A nanobody against an HPt domain-containing protein

A single tyrosine stands among the aliphatic and polar side chains of a helical site on the target, an HPt domain-containing protein from unclassified Bacteroidota. All effects on binding described here are estimated from computed structures, and none has been tested by experiment.

Target sequence: MNSNKYKYINLSYLNEVADGNKDLIIELIEIFKSQIPEFNDLFNSYFASSNWYQIGLVAHKAKSSVAVIGMSKLADDLKILETLSKNSEKIDTYQAYIDNFNESTKHAVSELDDYISKI

Starting nanobody: QVQLVESGGGLVQPGGSLRLSCAASGSGFRILEMGWYRQAPGEQRESVASMDSGGRTNYADSVKGRFTISRDNAKNTVALQMNSLKPEDTAVYYCHAFMIHYGMEVDYWGQGTQVTVSS

Computed backbone of the complex, before any changes:
């Protein structure tokens, strides 16, 4: 039974692996939060320099991180971006994927901050 | 919490040697690759040497034949033996580990250790 109160995140996985260890949950959330600006910087830099394959590598790494936070829709979007960009296909859509990543992770950070404040 | 702890930097004359060492501490991770990067003032950080878990090595052209990377997978340590040092090797050297930490692909960096090659 899923009682998730959040729109963007689902912390079922983190709660399962942490098994009551709040410090571990906080550690993993802080790692995720620290990765977001790095991902955004890399997405923007590689897009500006037409390094499409490198966007795919960033998307692959970002997909792993957002999946841990339970952002399943964003993980699916990042899988698509990874496949497209590694093949230099539909380049005109990359900016929209990158913008969606930026917006979705901003919302996720707000939800994660709320969660941390209550545990 | 995962930490990379470096040691072995210092001041040495041209032609001299230094050995850098780094250990990863913490739990819940699987190290896929460890290595060393360096950054001189005003320069971008560059890869110096790396080794994956299977023992495959990569070296920057500028250090081949002079530097040797080694790993102890049981202790999660990496070392860099630096021989025939030149003034152009002067830089801050950073330990790097690429790992999976509870499902997230994470790059961890040490705080850096200064290597100065000067007469």
């Amino acid at each position: 039974m899923n009682s998730n109160k959040y729109k963007y995140i689902n912390l079922s996985y983190l709660n399962e692996v942490a098994d009551g260890n709040k410090d571990l949950i906080i550690e993993l959330i802080e790692i995720f939060k620290s990765q977001i600006p790095e991902f955004n910087d890399l997405f923007n830099s590689y897009f500006a320099s037409s390094n499409w394959y490198q966007i795919g590598l960033v998307a692959h790494k970002a997909k792993s991180s957002v999946a841990v936070i339970g952002m399943s829709k964003l993980a699916d979007d990042l899988k698509i971006l990874e496949t497209l960009s590694k093949n230099s296909e539909k380049i005109d859509t990359y900016q929209a994927y990158i913008d969606n990543f930026n917006e979705s992770t901003k919302h996720a950070v707000s939800e994660l901050d709320d969660y941390i404040s209550k545990i | 919490q995962v930490q990379l702890v470096e040691s072995g930097g210092g001041l040495v004359q041209p032609g001299g040697s230094l050995r850098l060492s780094c250990a990863a501490s913490g739990s819940g991770f699987r190290i896929l690759e460890m290595g060393w990067y360096r950054q001189a003032p005003g320069e971008q950080r560059e890869s110096v040497a790396s080794m994956d878990s299977g023992g495959r090595t990569n070296y920057a052209d500028s250090v081949k034949g002079r530097f040797t990377i080694s790993r102890d997978n049981a202790k999660n340590t990496v070392a860099l033996q630096m021989n025939s040092l030149k003034p152009e090797d002067t830089a801050v050297y950073y330990c790097h580990a690429f790992m999976i930490h509870y499902g997230m692909e994470v790059d961890y960096w040490g705080q850096g250790t200064q290597v100065t090659v000067s007469s």

Numbering runs sequentially along each chain and follows no antibody scheme. The nanobody meets the site through its third hypervariable loop, CDR3, using H101, Y102, M104, E105, V106 and D107. Each mutant is made from and compared with the current lead, initially the starting design.

The mutant M104S+Y108N ranks far lower. In the lead, binder M104 lies against target L28, I31, S65 and V68, while Y108 only grazes target I31. The mutant has no reliable pose. Losing methionine's long nonpolar chain is the likelier cause, although the two substitutions are not separated.

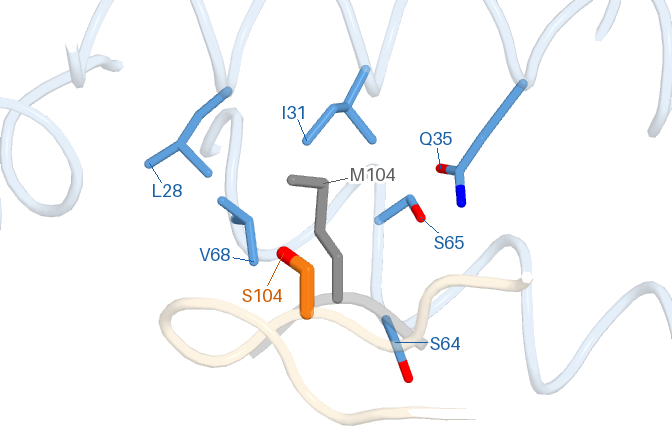
M104S is overlaid on the earlier pose near target L28, I31 and V68, with the old side chain gray, the new one orange and target residues blue. Each close-up shows one of several predicted models, with close polar atoms joined by dashes; the text counts only contacts that most of the models share.

E105L underperforms heavily in silico. The original glutamate hydrogen-bonds to target H60, rests against K61 and makes a backbone hydrogen bond to Q35. With leucine the complex cannot be modeled confidently, suggesting that this polar patch is poorly suited to a hydrocarbon side chain.

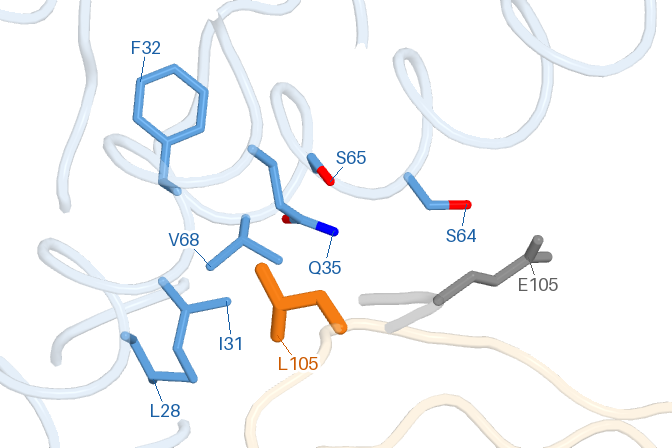
E105L is shown with target I31, F32, Q35 and S64.

With Y102M, the design ranks far lower. Binder Y102 covers target V17, L24 and L28 and forms a backbone hydrogen bond to Y13, the site's tyrosine. Methionine gives no dependable pose, so nonpolar character alone apparently cannot replace the broad, rigid ring.

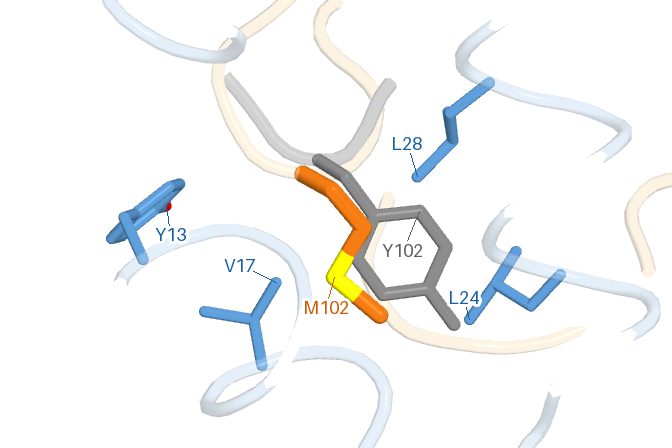
Y102M appears beside target Y13, V17, L24 and L28.

Y102N also ranks far below the lead. Placement of the nanobody becomes uncertain, plausibly because a short polar amide is a poor cover for the target's valine and leucines.

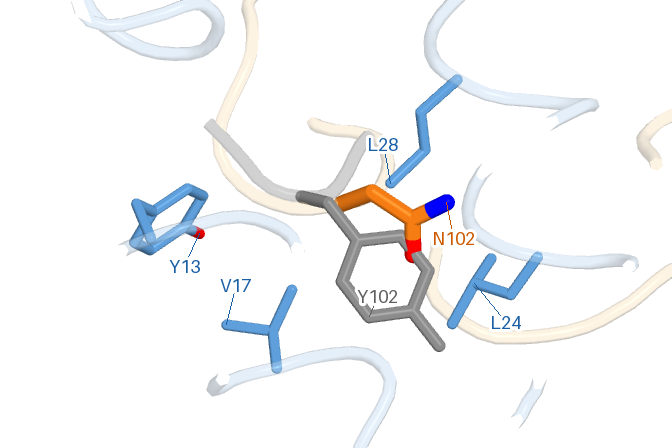
Y102N is laid onto the earlier pose near target V17, L24 and L28.

The pair Y102N+E105D underperforms by a wide margin in silico. Aspartate keeps the charge at binder position 105 with less reach toward target H60, and no clear pose emerges. Since Y102N is already so damaging, the aspartate cannot be judged.

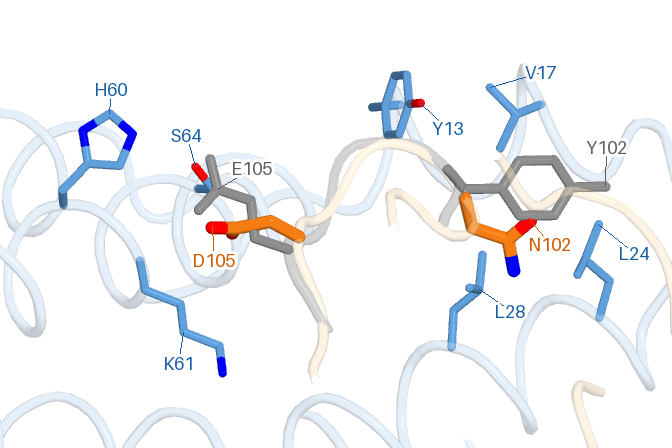
Y102N+E105D is overlaid on the earlier pose with target Y13, L28, H60 and K61.

G103Q ranks lower. The binder's glycine only brushes target Y13, S64 and V68. Glutamine settles against Y13, but the backbone hydrogen bond from binder Y102 to that residue disappears. A side chain here may displace the loop enough to cost more than it adds.

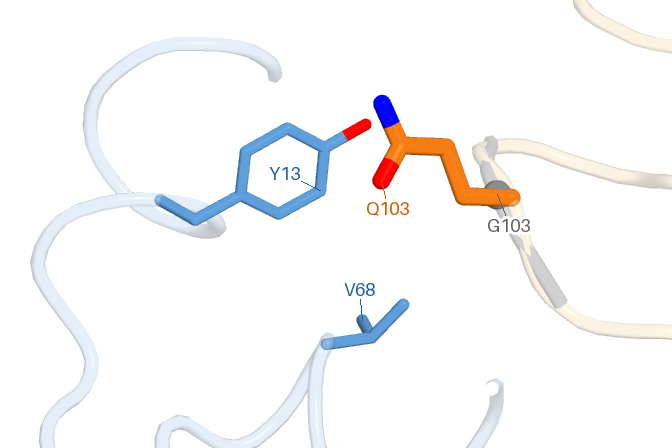
G103Q is drawn with target Y13 and V68.

Y102W+V106Y ranks much lower. It enlarges both the ring over the target's leucines and the valine that meets target I31, and the model finds no trustworthy arrangement. Crowding is possible, but neither substitution can be blamed individually.

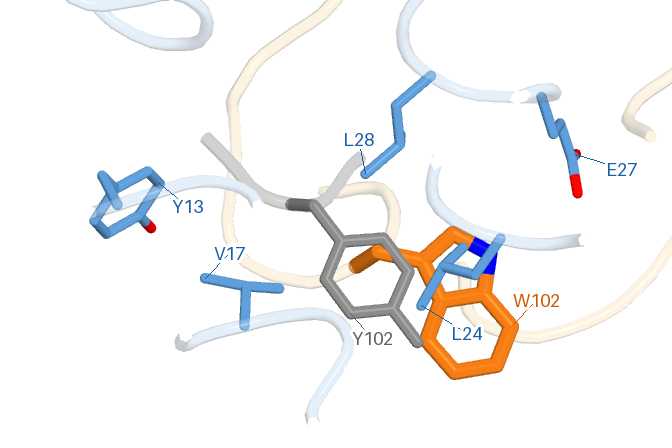
Y102W is shown among target Y13, V17, L24, E27 and L28.

In silico, Y102D underperforms severely. Its pose is unresolved, and a likely reason is that a carboxylate would have to shed water to occupy the nonpolar surface that the ring covers.

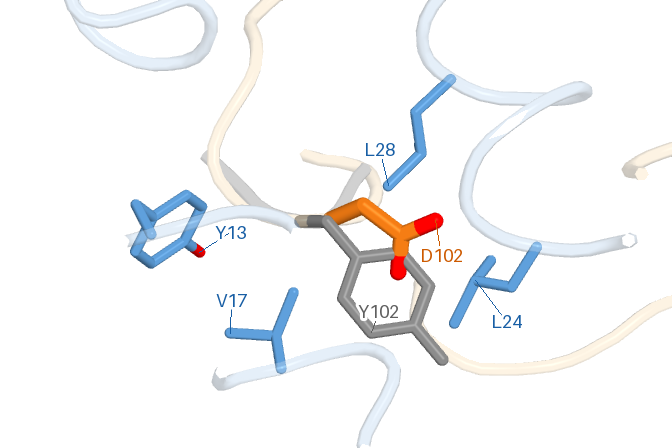
Y102D is superimposed on the earlier pose beside target V17, L24 and L28.

V106D ranks far lower than the current lead. Valine makes a hydrocarbon contact with target I31, whereas aspartate yields no reliable complex. The new charge probably suits isoleucine poorly, and it may also disturb the loop by falling between binder E105 and D107, both acidic.

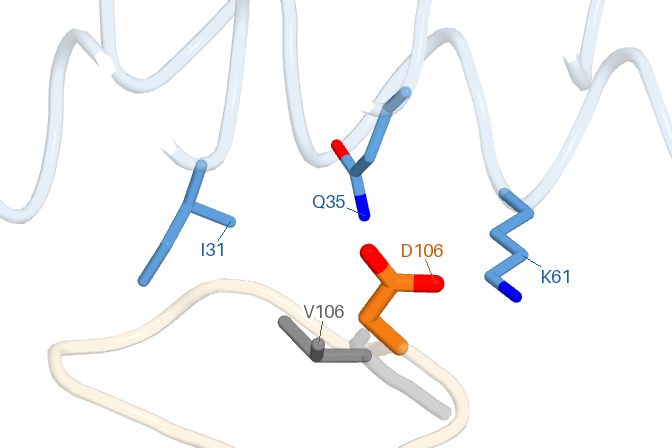
V106D is laid onto the earlier pose with target I31, Q35 and K61.

The mutant G103N+E105R greatly underperforms in silico. It adds a side chain at the glycine near target Y13 and reverses the charge beside target K61, leaving the pose uncertain. Either loop strain or repulsion from the lysine could contribute.

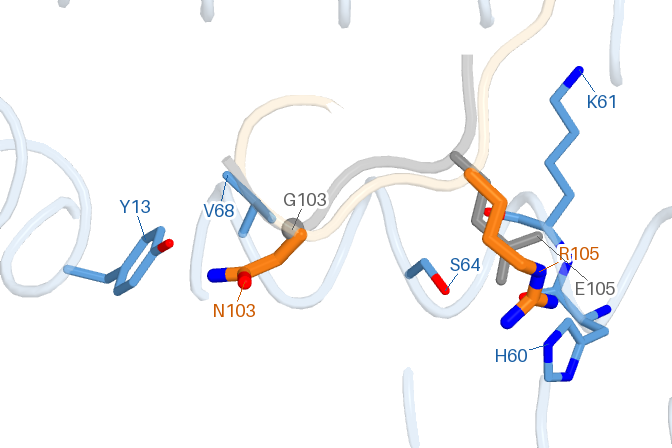
G103N+E105R is overlaid on the earlier pose near target Y13, H60 and K61.

Y102S ranks far lower. Serine retains a hydroxyl but gives no convincing pose, which suggests that tyrosine's value against target V17, L24 and L28 lies mainly in its ring.

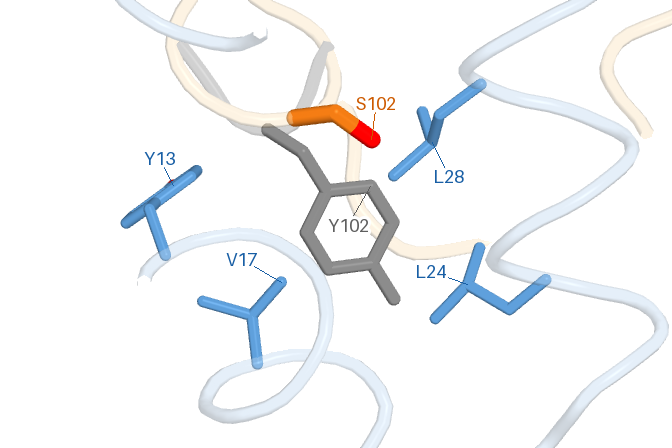
Y102S is set on the earlier pose with target Y13, V17, L24 and L28.

F98L outperforms the starting design in silico and becomes the current lead. The phenylalanine, near the beginning of CDR3, has no persistent target contact, and leucine only skims target K61. Further along the loop, binder E105 gains a backbone hydrogen bond to target S64. The benefit may therefore be indirect, with a smaller residue letting the loop seat more favorably.

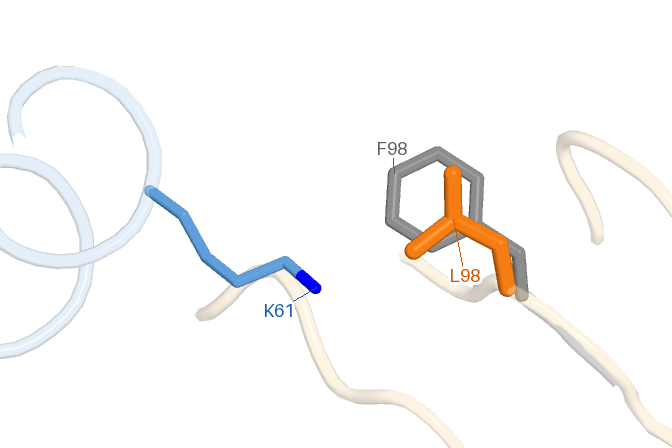
F98L is shown beside target K61.

Made on this new lead, Y102N again ranks far lower. No dependable pose remains, so binder L98 evidently cannot compensate for losing the ring's contacts with the target's nonpolar patch.

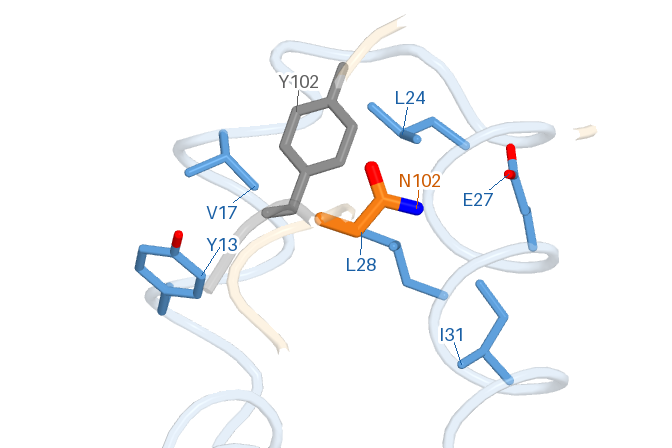
Y102N is overlaid on the earlier pose among target Y13, V17, L24, L28 and I31.

L98Y ranks about level with the lead, which keeps its leucine. Tyrosine makes fuller contact with target K61, while binder E105 loses its packing against that lysine and gains a hydrogen bond to target H60. These exchanges appear to cancel, and they suggest that size alone does not govern position 98.

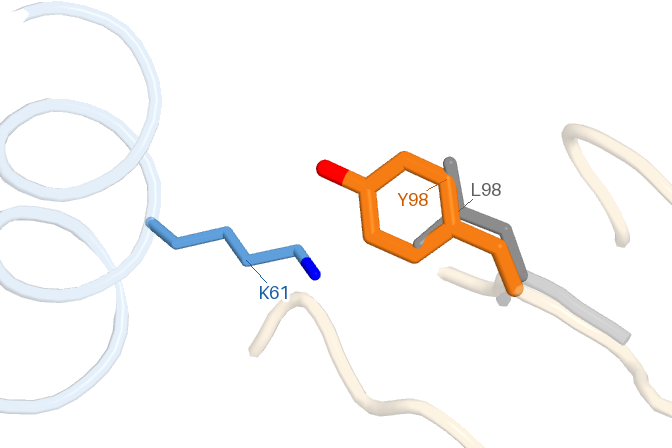
L98Y appears next to target K61.

M104Y+E105Q underperforms sharply in silico. A rigid ring replaces the flexible methionine among target L28, I31, S65 and V68, and a neutral amide replaces the acid beside target K61. The mutant cannot be placed with confidence, and poor fit, lost charge or both may be responsible.

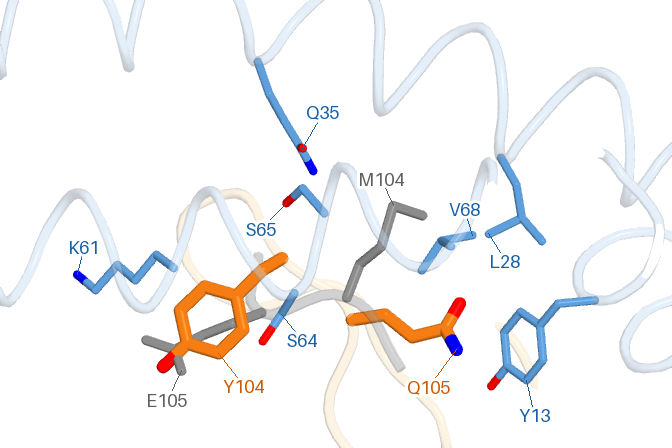
M104Y+E105Q is drawn with target L28, Q35, K61, S65 and V68.

Y102G ranks lower. Glycine keeps only glancing contact with target Y13, V17, L28 and V68, while binder H101 now leans on L28. That partial replacement, or glycine's flexibility, may explain why the penalty is milder than for the other substitutions at 102.

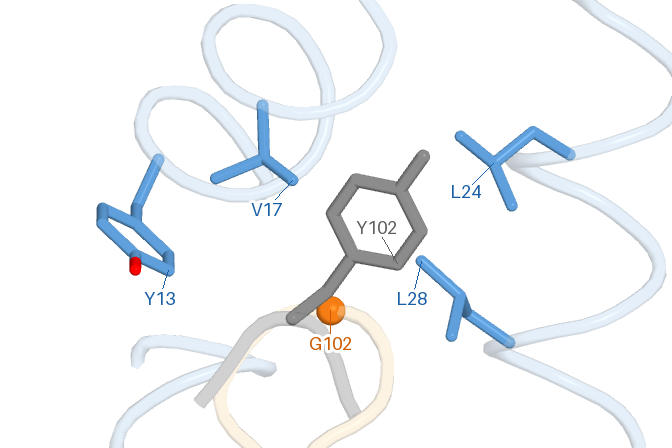
Y102G is shown with target Y13, V17, L24 and L28.

L98D+I100N ranks higher, and both substitutions are carried forward. Binder D98 makes only marginal contact with target K61, as leucine does, and neither residue at CDR3 position 100 touches the target consistently. The contacts do not explain the gain. Longer-range attraction to the lysine or better solvation of the loop is conceivable, but neither substitution can take the credit alone.

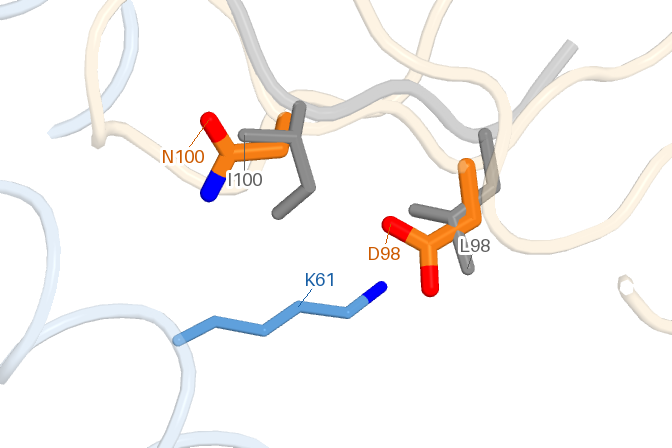
L98D+I100N is shown with target K61.

H101Y outperforms that lead in silico and is retained. Histidine hydrogen-bonds to target E27. Tyrosine preserves this bond and also packs against target E27, L28 and I31. Its combination of a hydrogen-bond donor and a larger ring seems well matched to a spot where an acid borders nonpolar side chains.

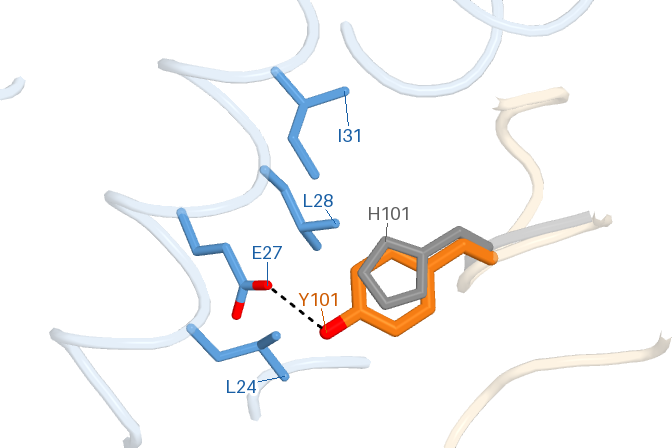
H101Y appears among target L24, E27, L28 and I31.

D107R leaves the ranking essentially unchanged and is not adopted. The binder's aspartate forms a salt bridge with target K61, whereas arginine finds no lasting partner. Binder E105 also loses its backbone bond to target S64, and V106 its contact with target I31. The contacts leave the even result unexplained, but the salt bridge appears dispensable in this background.

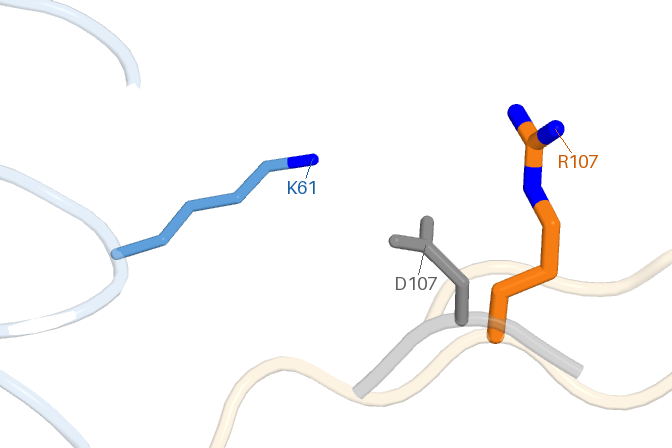
D107R is drawn beside target K61.

The best design overall is F98D+I100N+H101Y. It ranks far higher than the start and has a confidently predicted interface.

Final sequence: QVQLVESGGGLVQPGGSLRLSCAASGSGFRILEMGWYRQAPGEQRESVASMDSGGRTNYADSVKGRFTISRDNAKNTVALQMNSLKPEDTAVYYCHADMNYYGMEVDYWGQGTQVTVSS

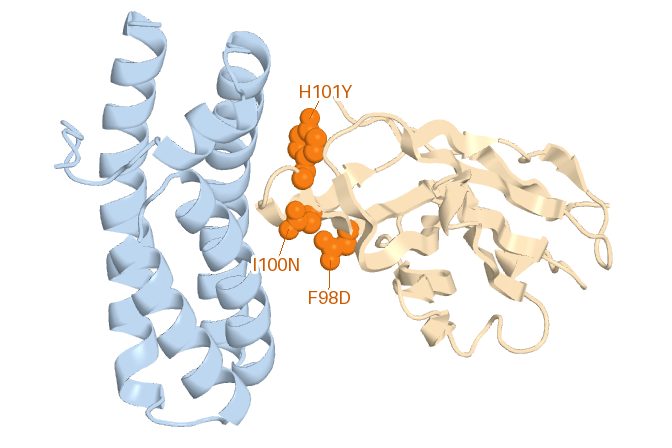
The final complex shows the target in pale blue and the binder in pale orange, with the side chains of F98D+I100N+H101Y as orange spheres.

The predictions favor a CDR3 that covers the target's nonpolar helical surface with two tyrosines and a methionine. Binder Y101 pairs a hydrogen bond to target E27 with packing on L28 and I31. Binder Y102 spans target V17, L24 and L28, with a backbone bond to Y13. Binder M104, never varied alone, reaches target L28, I31, F32, S65 and V68. Around these, the models prefer glycine at 103, a small nonpolar residue at 106, and glutamate at 105, which lies against target K61 and makes backbone bonds to Q35 and S64.

At the margin, the polar pair D98 and N100 is favored together, and position 107 tolerates a charge reversal. The predictions argue against replacing the tyrosine at 102, adding bulk at 103, making 105 nonpolar or placing an acid at 106.